# Fitting a minibinder to a DUF6194 protein

How does a small protein grip a surface that is oily in one place and charged in another? This site on a DUF6194 domain-containing protein from Actinomycetota combines aromatic and aliphatic side chains, polar glutamines and a cluster of arginines. Covering nonpolar groups generally pays, but polar groups stripped of water need new partners.

The target sequence is: MTETEILDHLRDLDDVVVQTAGPGDGSPEAAWGDSFATVGAGRSLAERGQPFTTVVTKDYPGFDAVSALSAPGRFRVNVQLDRATFRSSFGFAPREAGSHLDGIDFAESDVLLPHPTYAGQSWACVVLPGERTSDLLRDLVDRAHAAALARLARRAE

The starting binder, 77 residues long, is: DELEELIESFVKQLIDFLKLFPDEFEGKTMEEIVDIFIEDVYDLFEDVVDPDVDEEEFLERMRAKLRETLEESDFFQ

Computed backbone of the complex, before any changes:
């Protein structure tokens, strides 16, 4: 799965806004080229809430630099899982993640990993999704999208 | 404690999001931003937070930590 393919998939999902950080939008230069998917087209960002999937293309020094994303052609897809899916994927709960991250090679491609920074909030990631993870990642993204729509619908009540 | 670590990690995520999209939050008061982020966490709680965590205590402590962190940030300077 290429970066363009995941972004096109996100844009085709119902009620999704894909926002890519760039010059002139107030975002920091380190974030330029990174994409953020939220639900609630036609609403402000405050009404849409947090992204359910992000696509990042650069290391953030001193914050998130363990996936070697500054090397050419590398990107990481991040996806927020429900806690049951996170636990079934990794064998520990999101809240336990801090004691389970040692020894993980976060630069390894085509493997589902807990997010190096946000695993405690049930985030997972894949660097360069390939033959092993592309179908799984697509399914997880679709499930995260459905959960985000459900959260948005509850907010309107 | 473990609840404090969870609170700090959520606050970090929310503050990092604010820093990515400052124009989307321009003109809002600190309390308006706190209210927005607490609503986001409330919506996420059922899906991503362990059910043995007391929701009322978690959200109360989240609000306090968000307020403290935003008061110290450059966003309102």
């Amino acid at each position: 799965m290429t970066e363009t393919e995941i972004l096109d998939h996100l844009r085709d999902l119902d009620d999704v806004v894909v926002q890519t950080a760039g010059p002139g939008d107030g975002s920091p230069e380190a974030a330029w080229g990174d994409s953020f998917a939220t639900v609630g087209a036609g609403r402000s960002l405050a009404e849409r809430g947090q992204p359910f999937t992000t696509v990042v293309t650069k290391d953030y020094p001193g914050f998130d630099a363990v996936s070697a994303l500054s090397a050419p052609g590398r990107f990481r897809v991040n996806v927020q899982l429900d806690r049951a899916t996170f636990r079934s994927s990794f064998g520990f709960a999101p809240r336990e993640a801090g004691s389970h991250l040692d020894g993980i090679d976060f630069a390894e491609s085509d493997v589902l990993l807990p997010h190096p920074t946000y695993a405690g909030q049930s985030w997972a990631c894949v660097v360069l999704p390939g033959e092993r993870t592309s179908d799984l990642l697509r399914d997880l993204v679709d499930r995260a999208h459905a959960a985000a729509l459900a959260r948005l619908a509850r907010r309107a009540e | 404690d473990e609840l404090e670590e969870l609170i700090e990690s959520f606050v970090k995520q929310l503050i990092d999001f604010l820093k990515l999209f400052p124009d989307e939050f321009e003109g809002k008061t600190m309390e308006e931003i706190v209210d927005i982020f607490i609503e986001d966490v409330y919506d996420l709680f059922e899906d991503v937070v362990d059910p043995d965590v007391d929701e009322e205590e978690f959200l109360e402590r989240m609000r306090a930590k968000l307020r403290e962190t935003l008061e110290e940030s450059d966003f309102f300077q």

All structures here are computed, and each effect on binding is judged from a prediction model's assessment of the interface, with nothing measured. Each step mutates the best binder so far, called the reference, and its mutations carry forward only if the result ranks better. Target residues are marked as such; all others are the binder's.

## The second helix and the loop before it

What happens if we change isoleucine 36 to aspartate, where the binder's second helix rests against target Ala46? The mutation is predicted to weaken binding. Aspartate hardly reaches the alanine, and hydrogen bonds from Gln13 to target Trp123 and from Asp40 to target Gln50 disappear. A short, charged side chain is probably a poor partner for a methyl group.

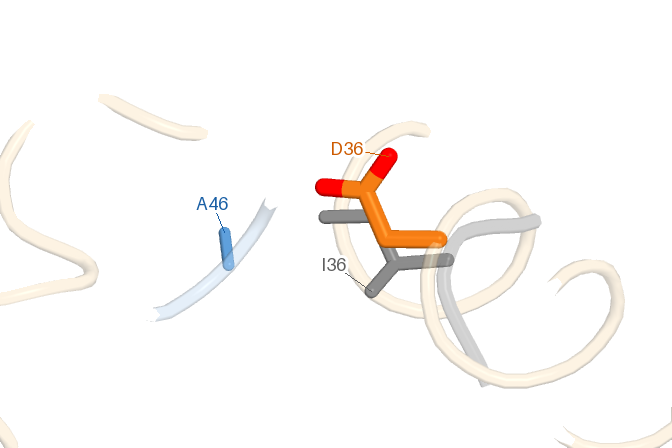
Isoleucine 36 to aspartate beside target Ala46, with the old side chain gray, the new one orange and the target blue. In every panel, a dashed line is a polar contact in that particular model; the text follows the consensus of the predictions, so the two can differ.

Glu46 hydrogen-bonds through backbone to target Arg83, so what follows from glutamate 46 to proline? The design ranks about the same and is set aside. The bond survives, plausibly because it needs no glutamate side chain, although distant Asp16 loses contact with target Phe63.

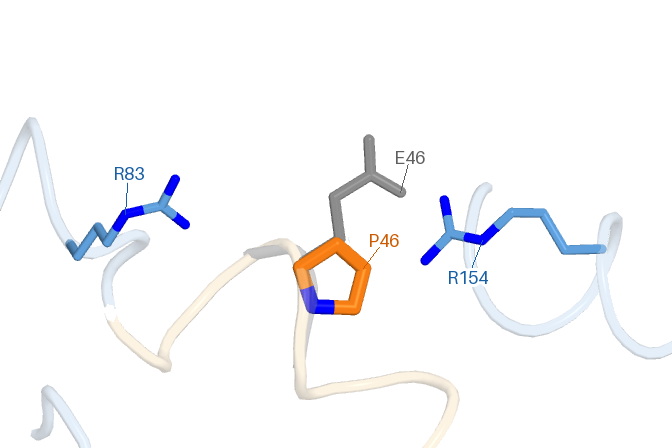
Glutamate 46 to proline, with target Arg83 and Arg154.

In the loop between the first two helices, Glu24 lies against target Leu45. How does glutamate 24 to tryptophan fare? It is computed to be unfavorable. Tryptophan still meets the leucine and Asp23 gains contact with target Gly26, but Phe21 leaves target Gln19 and Gln13 loses its bond to target Trp123. The large ring may displace its neighbors.

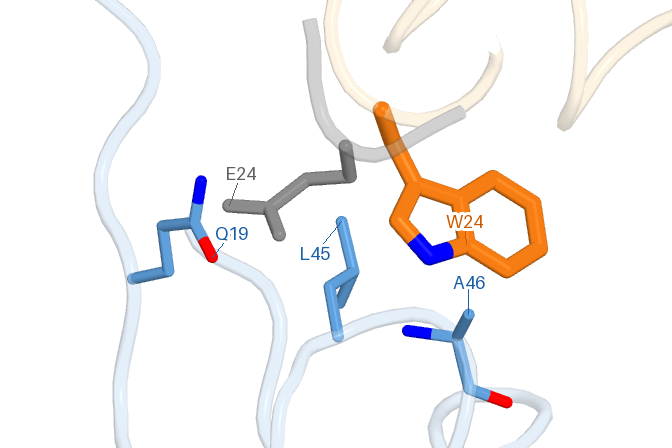
Glutamate 24 to tryptophan, with target Gln19, Leu45 and Ala46.

Within the second helix, Asp40 hydrogen-bonds to target Gln50 and forms a salt bridge with target Arg155. What about aspartate 40 to proline? This is expected to be a far weaker binder. Proline makes neither interaction, and neighboring Glu39 loses its own bridge to that arginine. Lacking an amide hydrogen, proline may also distort the helix, so the missing charge need not be the whole explanation.

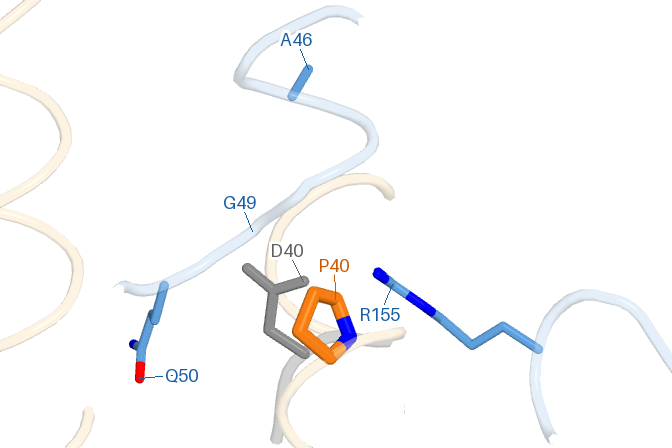
Aspartate 40 to proline, with target Gly49, Gln50 and Arg155.

Val48 ends that helix, nestled against target Gln80 and Ser122. What does an extra carbon do, in valine 48 to leucine? It is predicted to diminish binding sharply. Leucine leaves both partners and only grazes target Arg83 and Arg95, while Glu46, Asp47 and Pro51 all lose contacts with target Arg83. The longer side chain apparently cannot fit where valine sits and dislodges the segment.

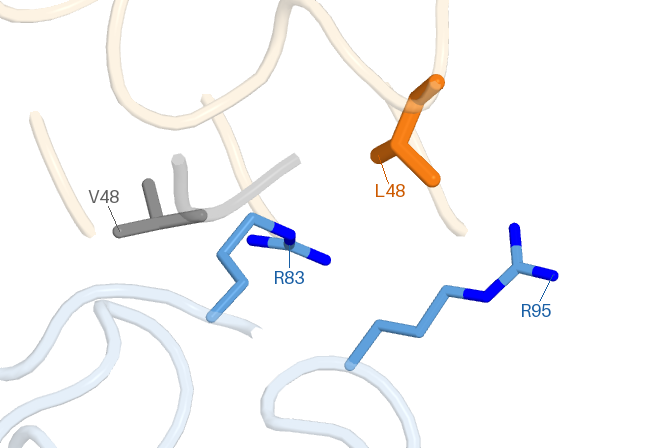
Valine 48 to leucine near target Arg83 and Arg95, with the old binder laid onto the new pose.

Suppose valine 48 to leucine comes with glutamate 2 to glycine, phenylalanine 10 to glutamine and lysine 19 to arginine. Of these first-helix residues, Glu2 has no steady partner, Phe10 leans on target Gln121 and Lys19 brushes target Pro28. How does the combination compare with the reference? It ranks far worse. No reliable pose emerges, so there are no contacts to interpret. Leu48 is a reasonable suspect, but the other mutations may contribute.

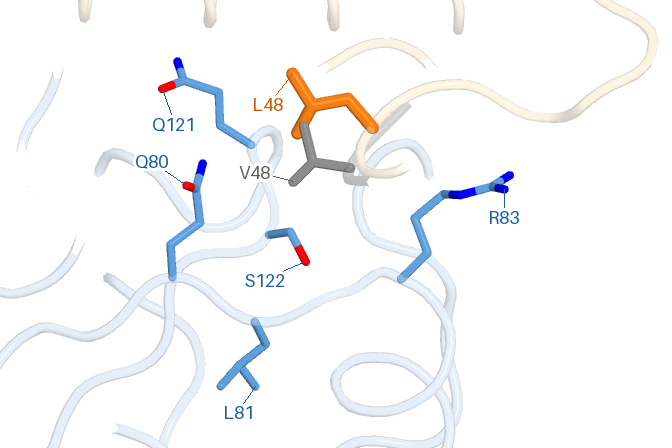
Valine 48 to leucine, with target Gln80, Arg83 and Ser122.

## The first helix against target Gln121

Gln13 sits against target Tyr118 and Gln121 and hydrogen-bonds to target Trp123. What would you expect from glutamine 13 to methionine? The mutation is predicted to strengthen binding, and this design becomes the reference. Methionine keeps the packing without that hydrogen bond, and a backbone bond between Ser9 and target Gln121 also goes. A flexible nonpolar chain probably costs less to bury beside a tyrosine ring than an amide does.

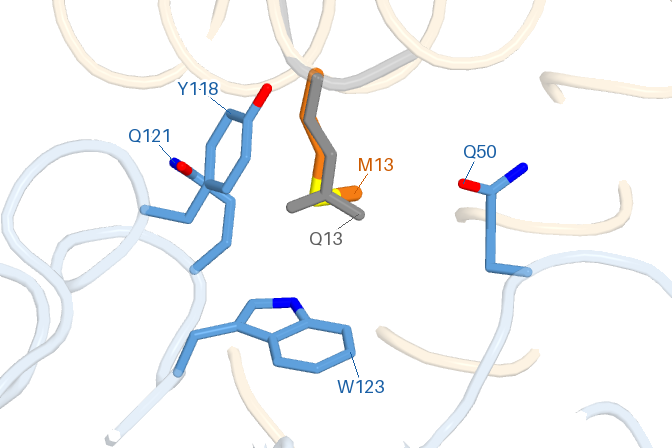
Glutamine 13 to methionine, with target Tyr118, Gln121 and Trp123.

One turn away, Ser9 now hydrogen-bonds to target Gln121 through its side chain. What comes of serine 9 to glycine? It ranks better, so Gly9 joins Met13 in the reference. Glycine scarcely touches the glutamine, while Asp47 gains packing against target Arg151. Removing the side chain might let the binder settle differently, but the contacts offer no clear explanation.

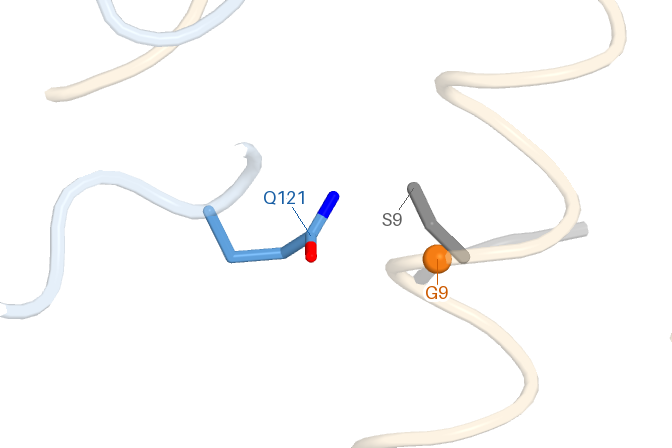
Serine 9 to glycine beside target Gln121.

## Both helices and the target's arginines

Phe17 covers target Leu45, Gln50 and Pro51, and Asp47 pairs with target Arg151 and Arg154; Asp40 and Val48 retain their earlier partners. What if we combine phenylalanine 17 to isoleucine, aspartate 40 to isoleucine, aspartate 47 to tryptophan and valine 48 to glutamine? The set is computed to be highly unfavorable. Ile17 loses target Leu45, and the salt bridges at positions 40 and 47 vanish, although Trp47 reaches target Ala147 and Gln48 bonds to the backbone of target Gln121. Lost packing and lost charge may both matter, but no mutation can be singled out.

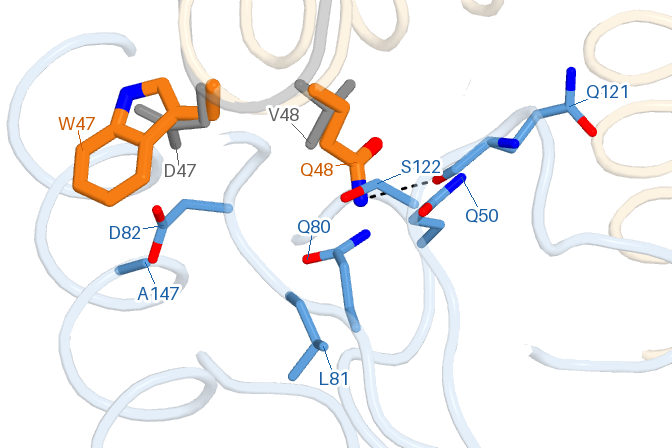
Valine 48 to glutamine and aspartate 47 to tryptophan, with target Gln80, Gln121, Ser122 and Ala147.

Consider aspartate 16 to isoleucine, aspartate 23 to leucine, aspartate 47 to tyrosine and aspartate 50 to glutamine. Asp16 touches target Phe63 and bonds to target Tyr118, Asp23 skims the target loop around Asp25, Asp47 holds its arginines, and Asp50 pairs with target Arg95. Which way does this go? Predicted binding is essentially unchanged, and the reference stays. Ile16 keeps target Phe63, Leu23 lies against the loop, Tyr47 bonds to the backbone of target Gln80 and Asp82, and Gln50 meets target Ala93 and Arg95. New contacts may offset the lost polar ones.

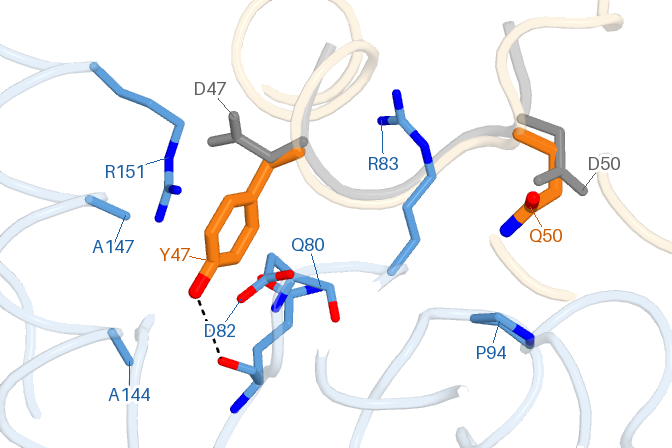
Aspartate 47 to tyrosine and aspartate 50 to glutamine, with target Gln80, Asp82, Arg83 and Ala147.

The ring of Phe10 rests on target Gln121. How does phenylalanine 10 to arginine turn out? It is predicted to weaken binding greatly. Arginine keeps the contact and even adds a hydrogen bond, yet Asp40 loses its bond to target Gln50 and Glu46 loses a salt bridge to target Arg154. Placing a positive charge in an arginine-rich site probably costs more than the new bond repays.

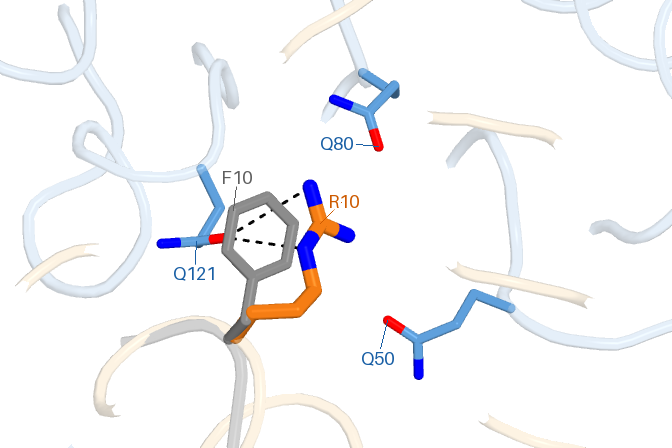
Phenylalanine 10 to arginine, with target Gln50, Gln80 and Gln121.

Glu39 lies along target Arg155 and forms a salt bridge with it. What does glutamate 39 to glutamine do? The ranking hardly moves, and the mutation is not kept. Glutamine preserves the packing without the charge. This bridge seems dispensable, perhaps because Asp40 and Asp43 engage the same arginine.

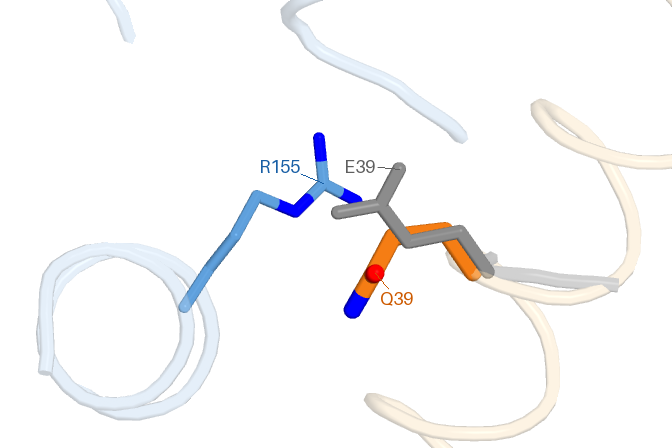
Glutamate 39 to glutamine beside target Arg155.

## The patch around target Phe36

Leu20, at the end of the first helix, touches target Phe36, while Asp16, Phe17 and Glu39 keep the partners described above. What follows from aspartate 16 to glutamate, phenylalanine 17 to leucine, leucine 20 to lysine and glutamate 39 to lysine? This step is computed to be roughly neutral, leaving the reference in place. Glu16 still bonds to target Tyr118, and Leu17 holds target Leu45 and Pro51. Lys20 stretches across target Ala31, Phe36 and Tyr60 and pairs with target Asp34, possibly balancing repulsion between Lys39 and target Arg155.

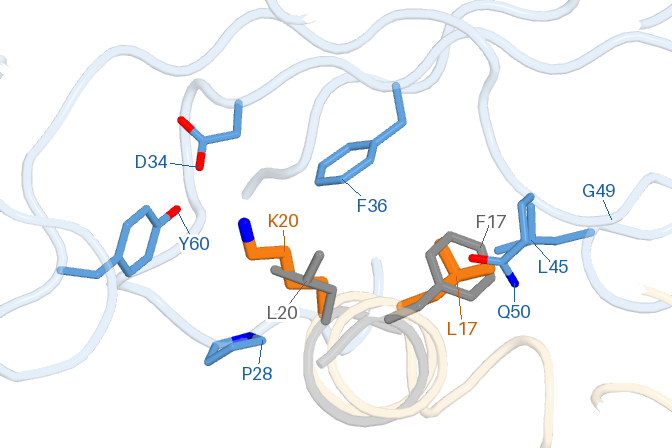
Leucine 20 to lysine and phenylalanine 17 to leucine, with target Asp34, Phe36, Leu45 and Tyr60.

And what of leucine 20 to isoleucine, aspartate 23 to asparagine, phenylalanine 25 to tyrosine and aspartate 50 to glutamate? Beforehand, Leu20 meets target Phe36, Asp23 grazes target Asp25, Phe25 has no stable contact and Asp50 pairs with target Arg95. Together the mutations are predicted to boost binding, and all four enter the reference. Ile20 spans target Ala31, Phe36 and Tyr60, Asn23 bonds to the backbone of target Asp25, and Tyr25 reaches target Ala46. Glu50 touches its arginine without a salt bridge. Broader packing and less repulsion between acids are plausible reasons, though the credit cannot be divided.

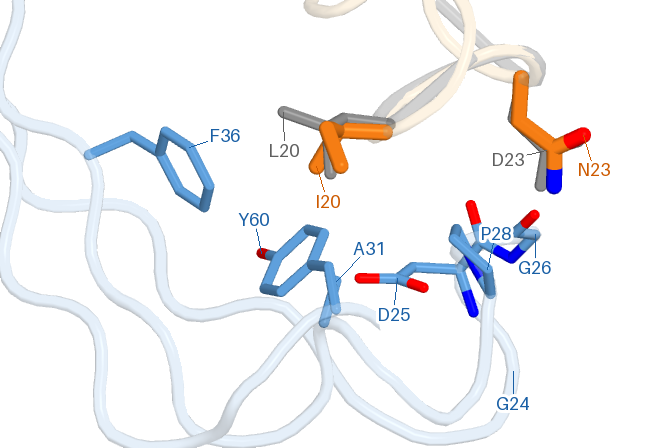
Leucine 20 to isoleucine and aspartate 23 to asparagine, with target Asp25, Ala31, Phe36 and Tyr60.

Phe21 now covers target Gln19, Ala21, Phe36 and Leu45. Asp40 holds target Gln50 and Arg155, and Pro51 rests on target Arg83, which Phe45 just brushes. How do phenylalanine 21 to histidine, aspartate 40 to asparagine, phenylalanine 45 to isoleucine and proline 51 to methionine fare together? The result is expected to be a weaker binder. His21 keeps only target Phe36 and Leu45, Asn40 trades its salt bridge for a hydrogen bond, and positions 45 and 51 leave target Arg83. These losses may add up.

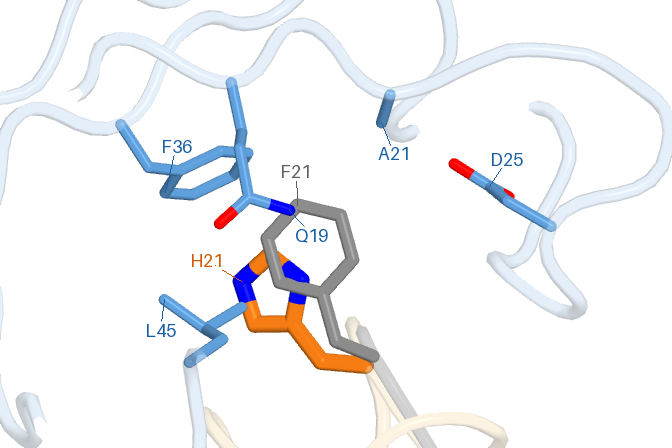
Phenylalanine 21 to histidine, with target Gln19, Ala21, Phe36 and Leu45.

Leu6 and Gly9 barely reach target Gln121, whereas Phe17 and Ile20 share target Phe36. What happens with leucine 6 to methionine, glycine 9 to serine, phenylalanine 17 to leucine and isoleucine 20 to leucine? The design ranks far worse. Leu17 makes only glancing contacts, Leu20 loses target Ala31 and Tyr60, Met6 meets target Arg95, and Glu2 approaches the like-charged target Glu96. The first helix seems to shift. Since Leu17 also appears in a neutral combination, its effect may depend on its neighbors.

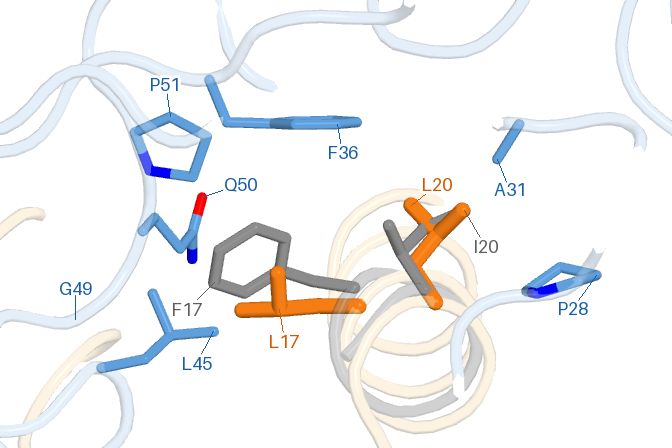
Isoleucine 20 to leucine and phenylalanine 17 to leucine, with target Ala31, Phe36, Leu45 and Pro51.

Take phenylalanine 10 to tryptophan, phenylalanine 21 to threonine, proline 22 to phenylalanine and glutamate 39 to alanine. The old residues touch the target at Gln121, the Phe36 patch, Gly26 and Arg155, respectively. Where does this step land? It ranks about level with the reference and is not kept. Trp10 retains target Gln121 and Thr21 retains target Phe36 and Leu45, while Phe22 and Ala39 make little or no contact. New packing elsewhere, including Tyr25 against target Leu45, may compensate.

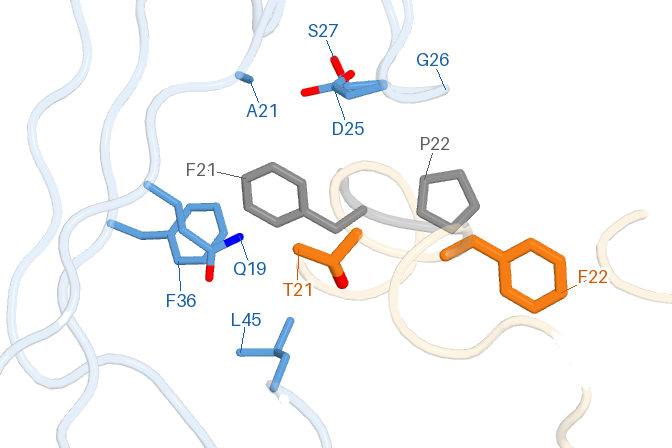
Phenylalanine 21 to threonine and proline 22 to phenylalanine, with target Gly26, Phe36 and Leu45.

## The tip of the second helix

Asp47 forms salt bridges with target Arg151 and Arg154, and its backbone bonds to that of target Arg83. What does aspartate 47 to methionine do alone? Binding is predicted to stay about the same, so aspartate remains. Methionine preserves the backbone bond and lies against target Leu81, Asp82 and Ala147. Packing can apparently substitute for charge pairing here, as Tyr47 also suggests.

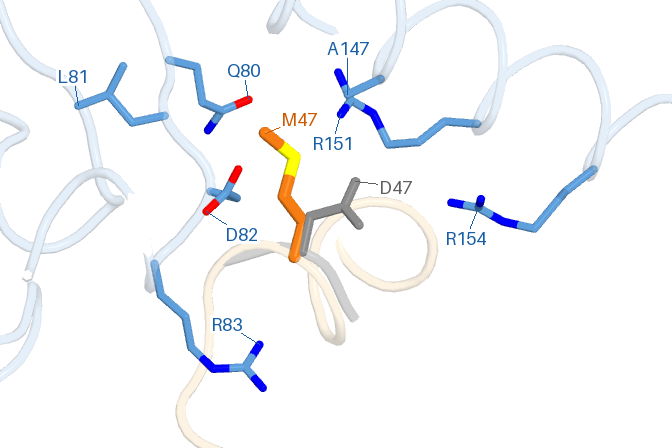
Aspartate 47 to methionine, with target Leu81, Asp82, Arg83, Ala147, Arg151 and Arg154.

## The whole interface

The best design carries Gly9, Met13, Ile20, Asn23, Tyr25 and Glu50. It ranks far better than the start, and its interface is predicted with confidence.

Its sequence is: DELEELIEGFVKMLIDFLKIFPNEYEGKTMEEIVDIFIEDVYDLFEDVVEPDVDEEEFLERMRAKLRETLEESDFFQ

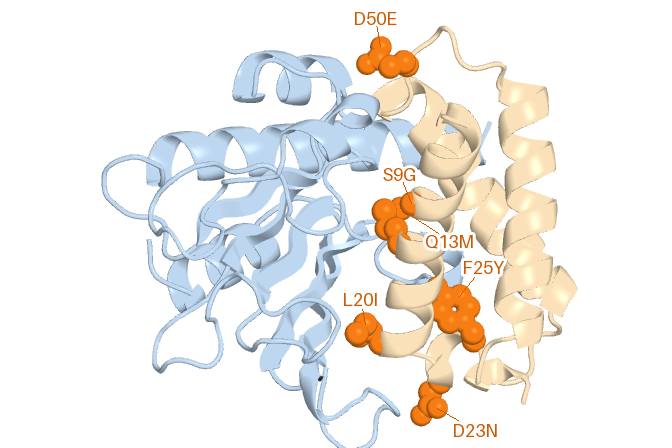
The final complex, with the target pale blue, the binder pale orange and side chains that differ from the start as orange spheres.

So what does this target want? Along the binder's first helix, the predictions favor nonpolar packing: an aromatic ring at 10 and methionine at 13 near target Gln121, with glycine at 9. Around target Phe36 they favor Phe17, Ile20 and Phe21, supported by Asn23 and Tyr25, although that evidence comes from combined mutations.

On the second helix, they favor nonpolar Ile36 against target Ala46, Asp40 between target Gln50 and Arg155, and compact Val48 beside the backbone bonds to target Arg83. An acidic face suits the arginines, but position 39 or 47 can individually give up its charge at little predicted cost.

The predictions argue against arginine at 10, tryptophan at 24, aspartate at 36, proline at 40 and leucine at 48. Each comes with lost contacts beyond its own position, so judge a side chain by what happens across the whole modelled interface.